The target is a MoaD/ThiS family protein from Halobacteria, or possibly one domain of it: MQVEVNCYGAVGEAVGGKSHEMTLEDGATVRTVVERLDERAPGLLDRLLHDDPKPLVVMRNVRHVSIQDGGGTRLEDGDTLALSDPPMPEG

The starting design is a 64-residue minibinder: SLNAPAGMSYQDYMDMAEMIFDASKIAMRKAKDKARLFAEIKQLAKESGVVFTEKELKEIENAQ

Computed backbone of the complex, before any changes:
């Protein structure tokens, strides 16, 4: 299946670009995508799984994955996945 | 923080706003019930603390 992955701000800089197309096996999840990106930007997977050192904001289409199955959220062909830093308070 | 909503850094706000704007336009291009989806997108922006201008909202609404 094909998924478009859009990485914003510092996340985009860390992975080497904003827009990525990924070919994934059926049954792939948000974690599958972030594992591949972690090879280019070490630490993203820990942010997804453990909020360490800070959370990773992830949207599937127009829904945050935090209100679904988080990293275990299943993907479908033609999905758009968006990754960003959290809009966290300072301190 | 600059002109961001309370409790957000300006850069984090701008990145989230861009993310929601882009995702919304992509979803609107695919949608069969555009009016319903547009209403859901406005609610998402509100819940996320993102304020779109009238021009930005029209761009989302009229995406393809």
């Amino acid at each position: 299946m094909q998924v478009e992955v859009n990485c914003y701000g510092a996340v985009g800089e860390a992975v080497g670009g904003k827009s990525h197309e990924m070919t994934l096996e059926d049954g792939a999840t948000v974690r599958t995508v972030v594992e591949r990106l972690d090879e280019r930007a070490p630490g993203l997977l820990d942010r997804l799984l453990h909020d360490d050192p800070k959370p990773l904001v992830v949207m599937r289409n127009v829904r945050h994955v935090s209100i679904q199955d988080g990293g275990g959220t299943r993907l479908e062909d033609g999905d758009t996945l968006a990754l960003s830093d959290p809009p966290m308070p300072e301190g | 923080s600059l002109n961001a909503p309370a409790g957000m850094s300006y850069q984090d706000y701008m990145d989230m706003a861009e993310m929601i704007f882009d995702a919304s336009k992509i979803a609107m291009r695919k949608a069969k019930d555009k009016a319903r989806l547009f209403a859901e997108i406005k609610q998402l922006a509100k819940e996320s603390g993102v304020v779109f201008t009238e021009k930005e909202l029209k761009e989302i609404e009229n995406a393809q």

The site spans target strands carrying Y8, V57, M59, T80, A82 and S84, and loops carrying K18, N61 to H64 and the proline-rich stretch from D85 to P89. The binder meets it mainly through helix 1, while helix 2 reaches target V62.

All structures and outcomes here are predicted, and none rests on a measurement. Each candidate is made from the best design so far, called the template.

## Candidate 1

In helix 1, binder S9 grazes target M88 and E90, and binder D12 rests on target P87. What follows from S to A at position 9 and D to Q at position 12?

Prediction: The modelled interface improves, and this becomes the template. A9 still grazes target M88 and Q12 still rests on target P87, so the contacts do not explain the gain.

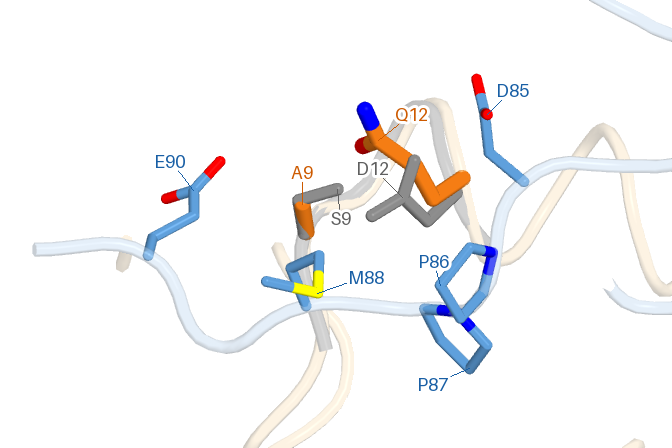
S to A at position 9 and D to Q at position 12, with old side chains gray, new ones orange, and target D85 to M88 and E90 blue. These views use one predicted model apiece and draw its polar contacts as dashes; only those that persist from model to model count as bonds in the text.

## Candidate 2

Binder M16 lies against target P87, while binder A23 brushes target M59, N61 and V62. How do M to F at position 16 and A to Q at position 23 fare?

Prediction: The candidate is disfavored by the calculation, and the template stays. F16 adds contact with target V57, and Q23 meets target A82 and hydrogen-bonds to target Y8. Binder S48, however, loses its hydrogen bond to target H64, which may offset these additions.

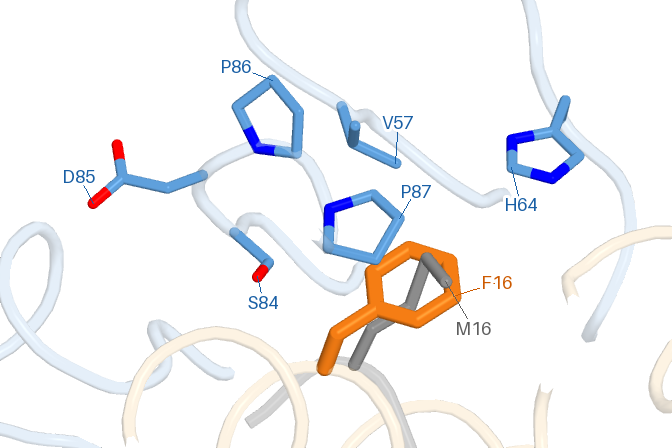
M to F at position 16, near target V57, H64 and P87.

## Candidate 3

In helix 2, binder A39 has no lasting target contact, and S48 hydrogen-bonds to target H64. What comes of A to K at position 39 and S to D at position 48?

Prediction: Predicted affinity is about the same, so the template is kept. K39 finds no steady partner, while D48 keeps the hydrogen bond and also leans on target H64. Serine and aspartate both offer an oxygen to histidine, which may let either serve.

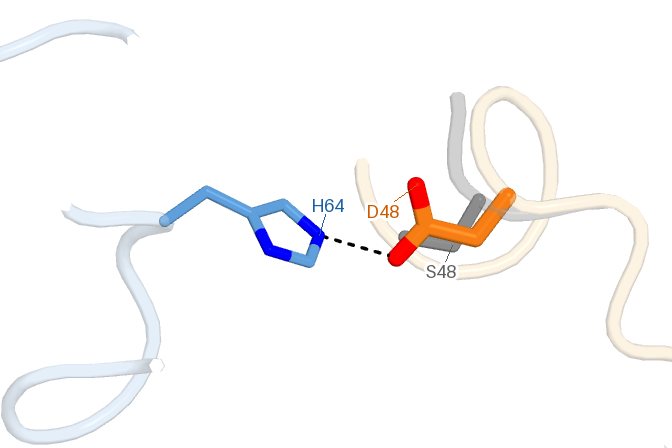
S to D at position 48, beside target H64.

## Candidate 4

Binder K30 hydrogen-bonds to the backbone of target G78, and binder L44 sits against target M59 and V62. What happens with K to E at position 30 and L to F at position 44?

Prediction: This is expected to be a much weaker binder and is dropped. It cannot be placed reliably on the target. Glutamate cannot donate a hydrogen bond as lysine does, and phenylalanine may fit poorly in leucine's space, so either could contribute.

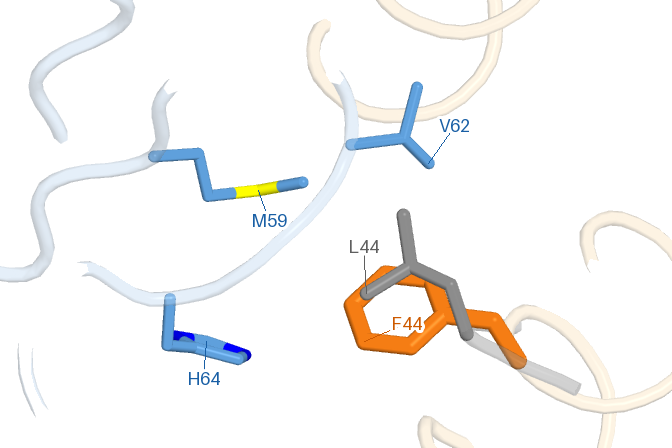
L to F at position 44, near target M59, V62 and H64.

## Candidate 5

Binder A4 skims target E90. Binder D22 lies against target Y8, hydrogen-bonds to it and forms a salt bridge with target K18. What do A to D at position 4 and D to N at position 22 do?

Prediction: Predicted affinity decreases, and neither mutation is kept. D4 has no lasting contact, and N22 retains only the hydrogen bond to target Y8. Asparagine has aspartate's shape without its charge, making the lost salt bridge a likely cause.

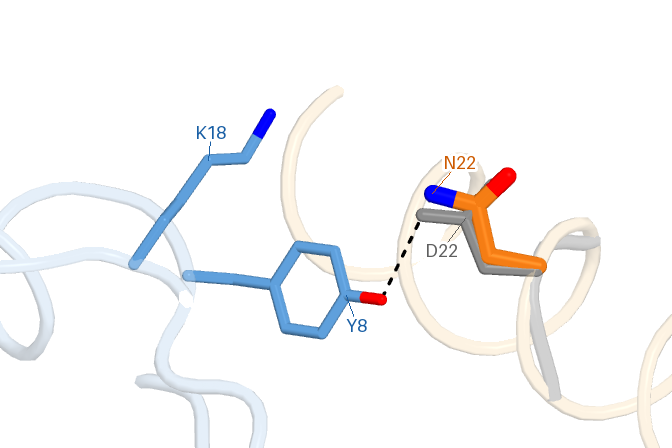
D to N at position 22, beside target Y8 and K18.

## Candidate 6

Binder A23 lightly touches target M59, N61 and V62, and binder L37 just reaches that same valine. What is the effect of A to P at position 23 and L to P at position 37?

Prediction: The calculation strongly disfavors the pair, which is discarded. No dependable bound arrangement emerges. Proline lacks the backbone hydrogen that helical bonding needs, so one in each helix probably disturbs the fold.

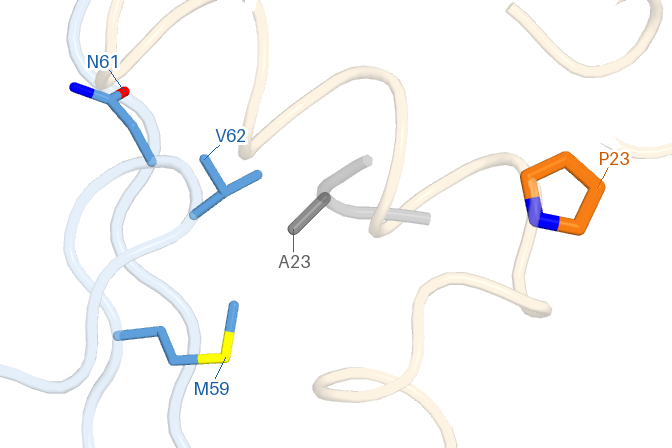
A to P at position 23, overlaid on the template's pose near target M59, N61 and V62.

## Candidate 7

Binder M19 nestles among target Y8, M59, A82 and S84, while binder I26 grazes target E4, N6 and T80. How does the design respond to M to R at position 19 and I to V at position 26?

Prediction: It is predicted to bind far worse, with no trustworthy placement, and the template stands. The likelier cause is arginine, which brings a charge into a largely nonpolar patch, though the shorter valine may contribute.

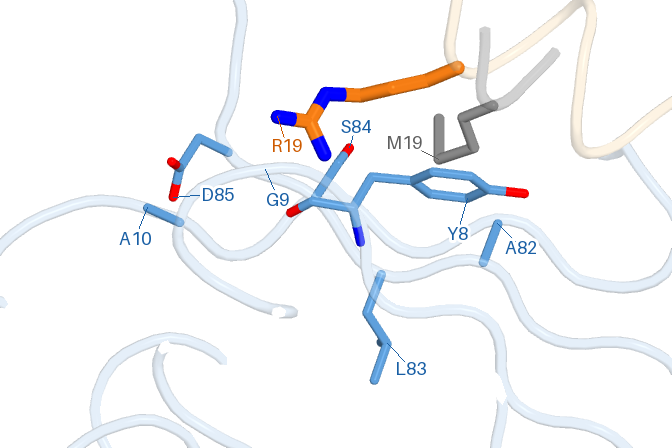
M to R at position 19, near target Y8, A82 and S84.

## Candidate 8

Binder I26 sits loosely by target E4, N6 and T80, and binder S48 hydrogen-bonds to target H64. What about I to Y at position 26 with S to H at position 48?

Prediction: Predicted affinity decreases sharply, and both mutations are left behind. The binder's position is too uncertain to assign contacts. Each mutation introduces a bulky ring, so crowding at either spot is plausible.

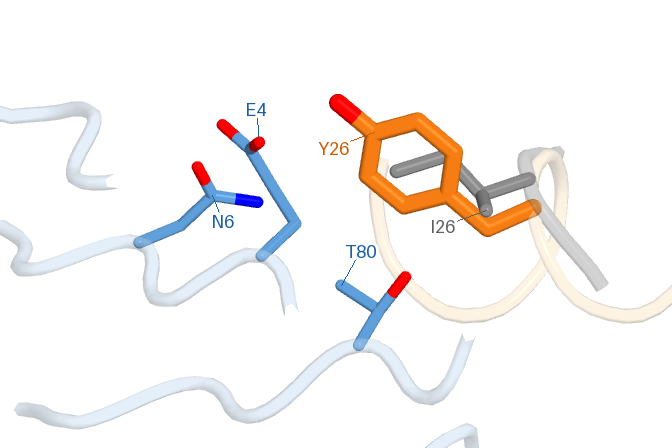
I to Y at position 26, near target E4, N6 and T80.

## Candidate 9

Binder G7 has no steady target partner, and M16 rests on target P87. Where do G to N at position 7 and M to F at position 16 lead?

Prediction: The candidate is predicted to bind better and becomes the template. N7 makes no lasting contact, but F16 lies against target V57, H64, P86 and P87. Binder A9 now meets target P89, and binder Q12 meets target D85 and hydrogen-bonds to the backbone of target P86.

Aromatic rings pair well with proline, so F16 may help seat the helix along this loop. Yet the same mutation appears in the disfavored candidate 2, so its companion seems to matter.

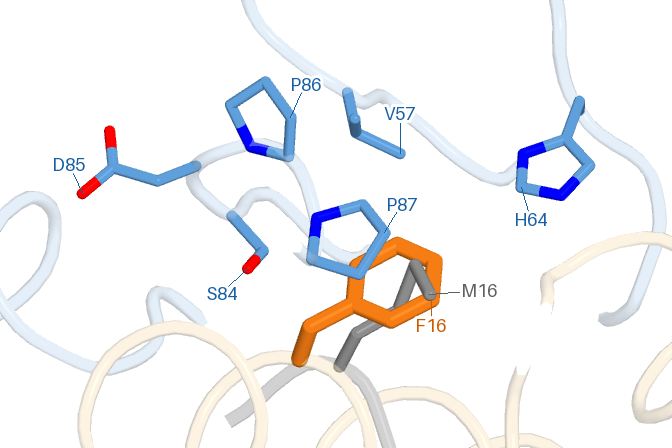
M to F at position 16, with target V57, H64 and S84 to P87.

## Candidate 10

Binder E18 touches target Y8 and forms a salt bridge with target K18, while binder S24 brushes target V62. What results from E to R at position 18 and S to R at position 24?

Prediction: The modelled interface deteriorates greatly, so the template is unchanged. R18 still touches target Y8 and R24 brushes target V62, but the salt bridge is gone. Binder A9, A27 and S48 also lose contacts. Repulsion between binder R18 and target K18 is a likely factor, though R24 may share the blame.

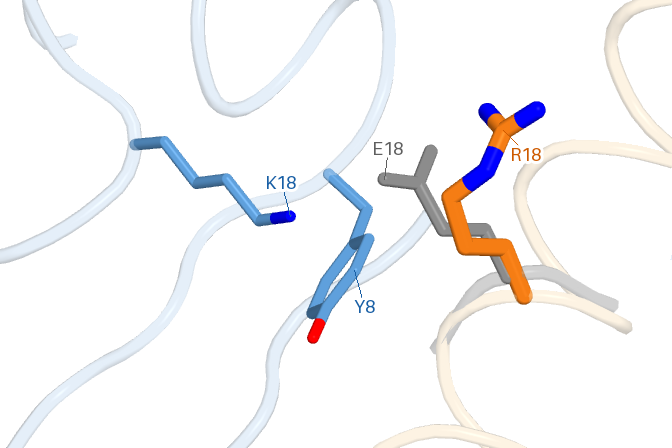
E to R at position 18, beside target Y8 and K18.

## Candidate 11

Binder A23 only skims target M59, N61 and V62, and binder S48 hydrogen-bonds to target H64. How do A to Q at position 23 and S to D at position 48 combine?

Prediction: The calculation finds little difference, and neither is adopted. Q23 contacts target A82 and hydrogen-bonds to the backbone of target N61 and T80, while D48 bonds to and rests on target H64. Why the added contacts bring no gain is unclear.

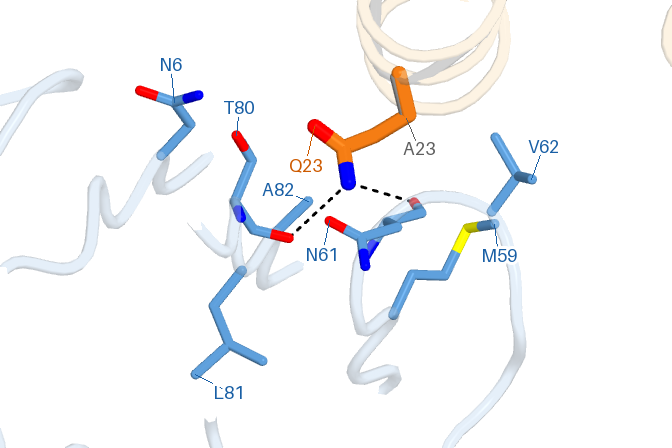
A to Q at position 23, near target N61, T80 and A82.

## Candidate 12

Binder A23 remains in light contact with target M59, N61 and V62, and A31, in a binder loop, has no steady partner. What follows from A to Q at position 23 with A to S at position 31?

Prediction: Predicted affinity increases, making this the template. Q23 hydrogen-bonds to the backbone of target N61 and T80 and fits against target M59, T80 and A82. Binder L44 regains contact with target M59, binder M19 loses target L83, and S31 has no lasting contact.

Glutamine's amide can both donate and accept hydrogen bonds, which may suit this exposed backbone. Since Q23 accompanies no gain in candidates 2 and 11, S31 may matter too, perhaps through the loop's shape.

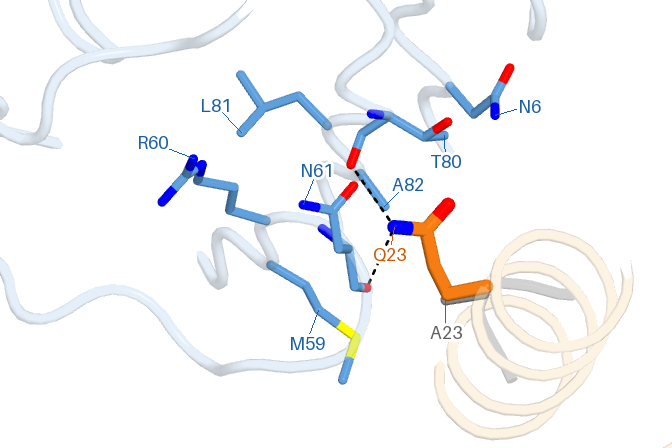
A to Q at position 23, among target M59, N61, T80 and A82.

## Candidate 13

Binder A27 grazes target V62, and binder L44 lies against target M59 and V62. What do A to F at position 27 and L to M at position 44 bring?

Prediction: The result is expected to be a weaker binder and is set aside. F27 reaches target N61 and V62, but M44 keeps only target M59, and binder Q23 no longer rests on target T80. The new ring may not make up for the fit of branched leucine.

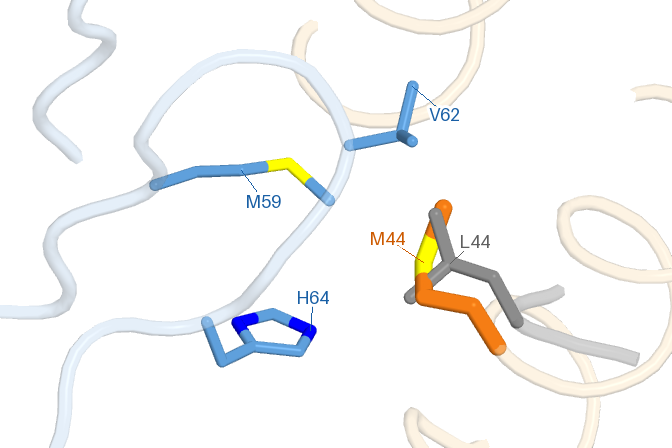
L to M at position 44, near target M59, V62 and H64.

## Candidate 14

Binder S24 and L37, on different helices, each just reach target V62. What happens with S to R at position 24 and L to F at position 37?

Prediction: The candidate is heavily disfavored by the calculation and is not kept. No reliable complex is found. Larger side chains may crowd target V62 or the space between the helices, an idea also consistent with R24 in candidate 10.

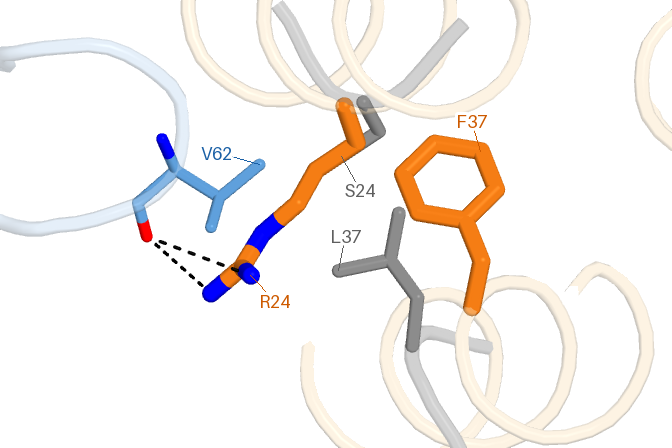
S to R at position 24 and L to F at position 37, beside target V62.

## Candidate 15

Binder D15 rests on target G9, and binder F16 on target V57, H64 and P87. How do D to G at position 15 and F to N at position 16 fare?

Prediction: Predicted affinity decreases steeply, and the template stays. G15 only grazes target P87, and N16 trades the ring's contacts for a hydrogen bond to target S84. Binder Q12 and Y13 lose their hydrogen bonds to the target's proline-rich loop. Lost nonpolar surface and a helix loosened by glycine are both plausible causes.

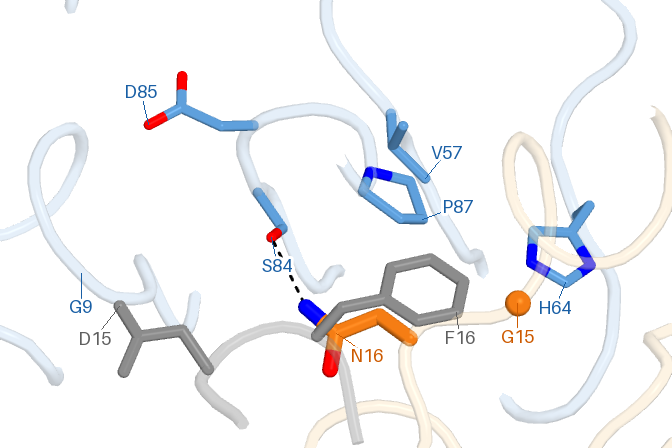
D to G at position 15 and F to N at position 16, near target G9, V57, H64, S84 and P87.

## Candidate 16

Binder D22 engages target Y8 and K18, while binder L44 covers target M59 and V62. What is the effect of D to N at position 22 and L to S at position 44?

Prediction: The design is predicted to bind worse and is dropped. N22 keeps its hydrogen bond to target Y8 but loses the salt bridge, as in candidate 5. S44 merely skims target V62 and H64, although binder I41 now meets that valine. The missing charge and reduced nonpolar contact may both count.

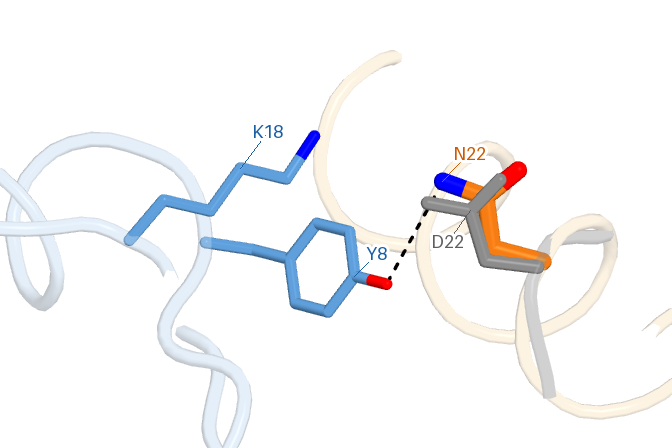
D to N at position 22, with target Y8 and K18.

## Candidate 17

Binder E18 touches target Y8 and pairs with target K18, and binder L44 sits on target M59 and V62. What comes of E to Y at position 18 and L to F at position 44?

Prediction: The modelled interface deteriorates severely, and the template is retained. Y18 touches target Y8 without forming the salt bridge. F44 adds target H64 to leucine's contacts, but binder F16 loses that histidine, and binder Q23 loses its hold on target M59 and N61. The ring at position 44 may displace neighbors, compounding the lost charge pair.

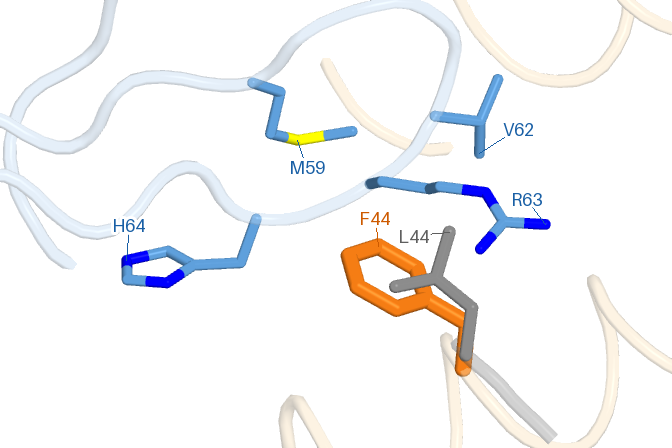
L to F at position 44, near target M59 and V62 to H64.

## The final design

The best design overall is candidate 12: SLNAPANMAYQQYMDFAEMIFDQSKIAMRKSKDKARLFAEIKQLAKESGVVFTEKELKEIENAQ

It carries N7, A9, Q12, F16, Q23 and S31, and is predicted to bind far better than the start, with a confidently modelled interface.

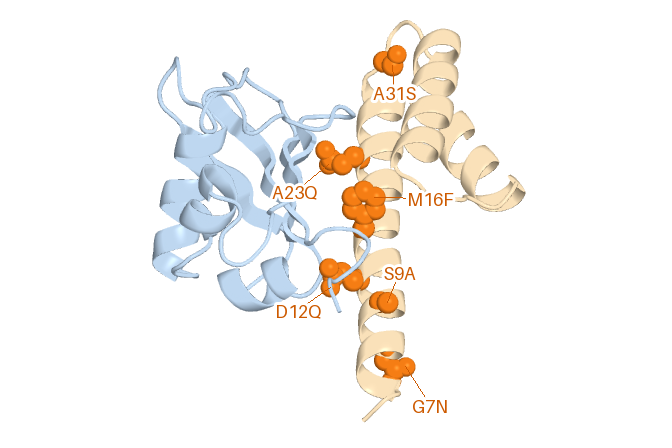
The final complex, with the target pale blue, the binder pale orange and side chains that differ from the start as orange spheres.

## What the target wants

Because the mutations come in pairs, preferences at single positions are inferences. The predictions favor a nonpolar center: binder M19 against target Y8, M59 and A82, an aromatic ring at position 16 against target V57, H64 and P87, and leucine at position 44 over target M59 and V62.

Around that center, they favor acidic side chains at binder positions 18 and 22, facing target K18. Glutamines at positions 12 and 23 can hydrogen-bond to the target backbone, though the value of Q23, like that of F16, depends on accompanying mutations. The favored designs also keep binder K30 by target G78, isoleucine at position 26 and a small hydrogen-bonding side chain at position 48 for target H64.

The calculation disfavors designs that remove either acid facing target K18, put charged or polar residues in the nonpolar center, place proline within the helices or glycine at position 15, or add bulk at binder positions 24, 26, 27, 37 and 44.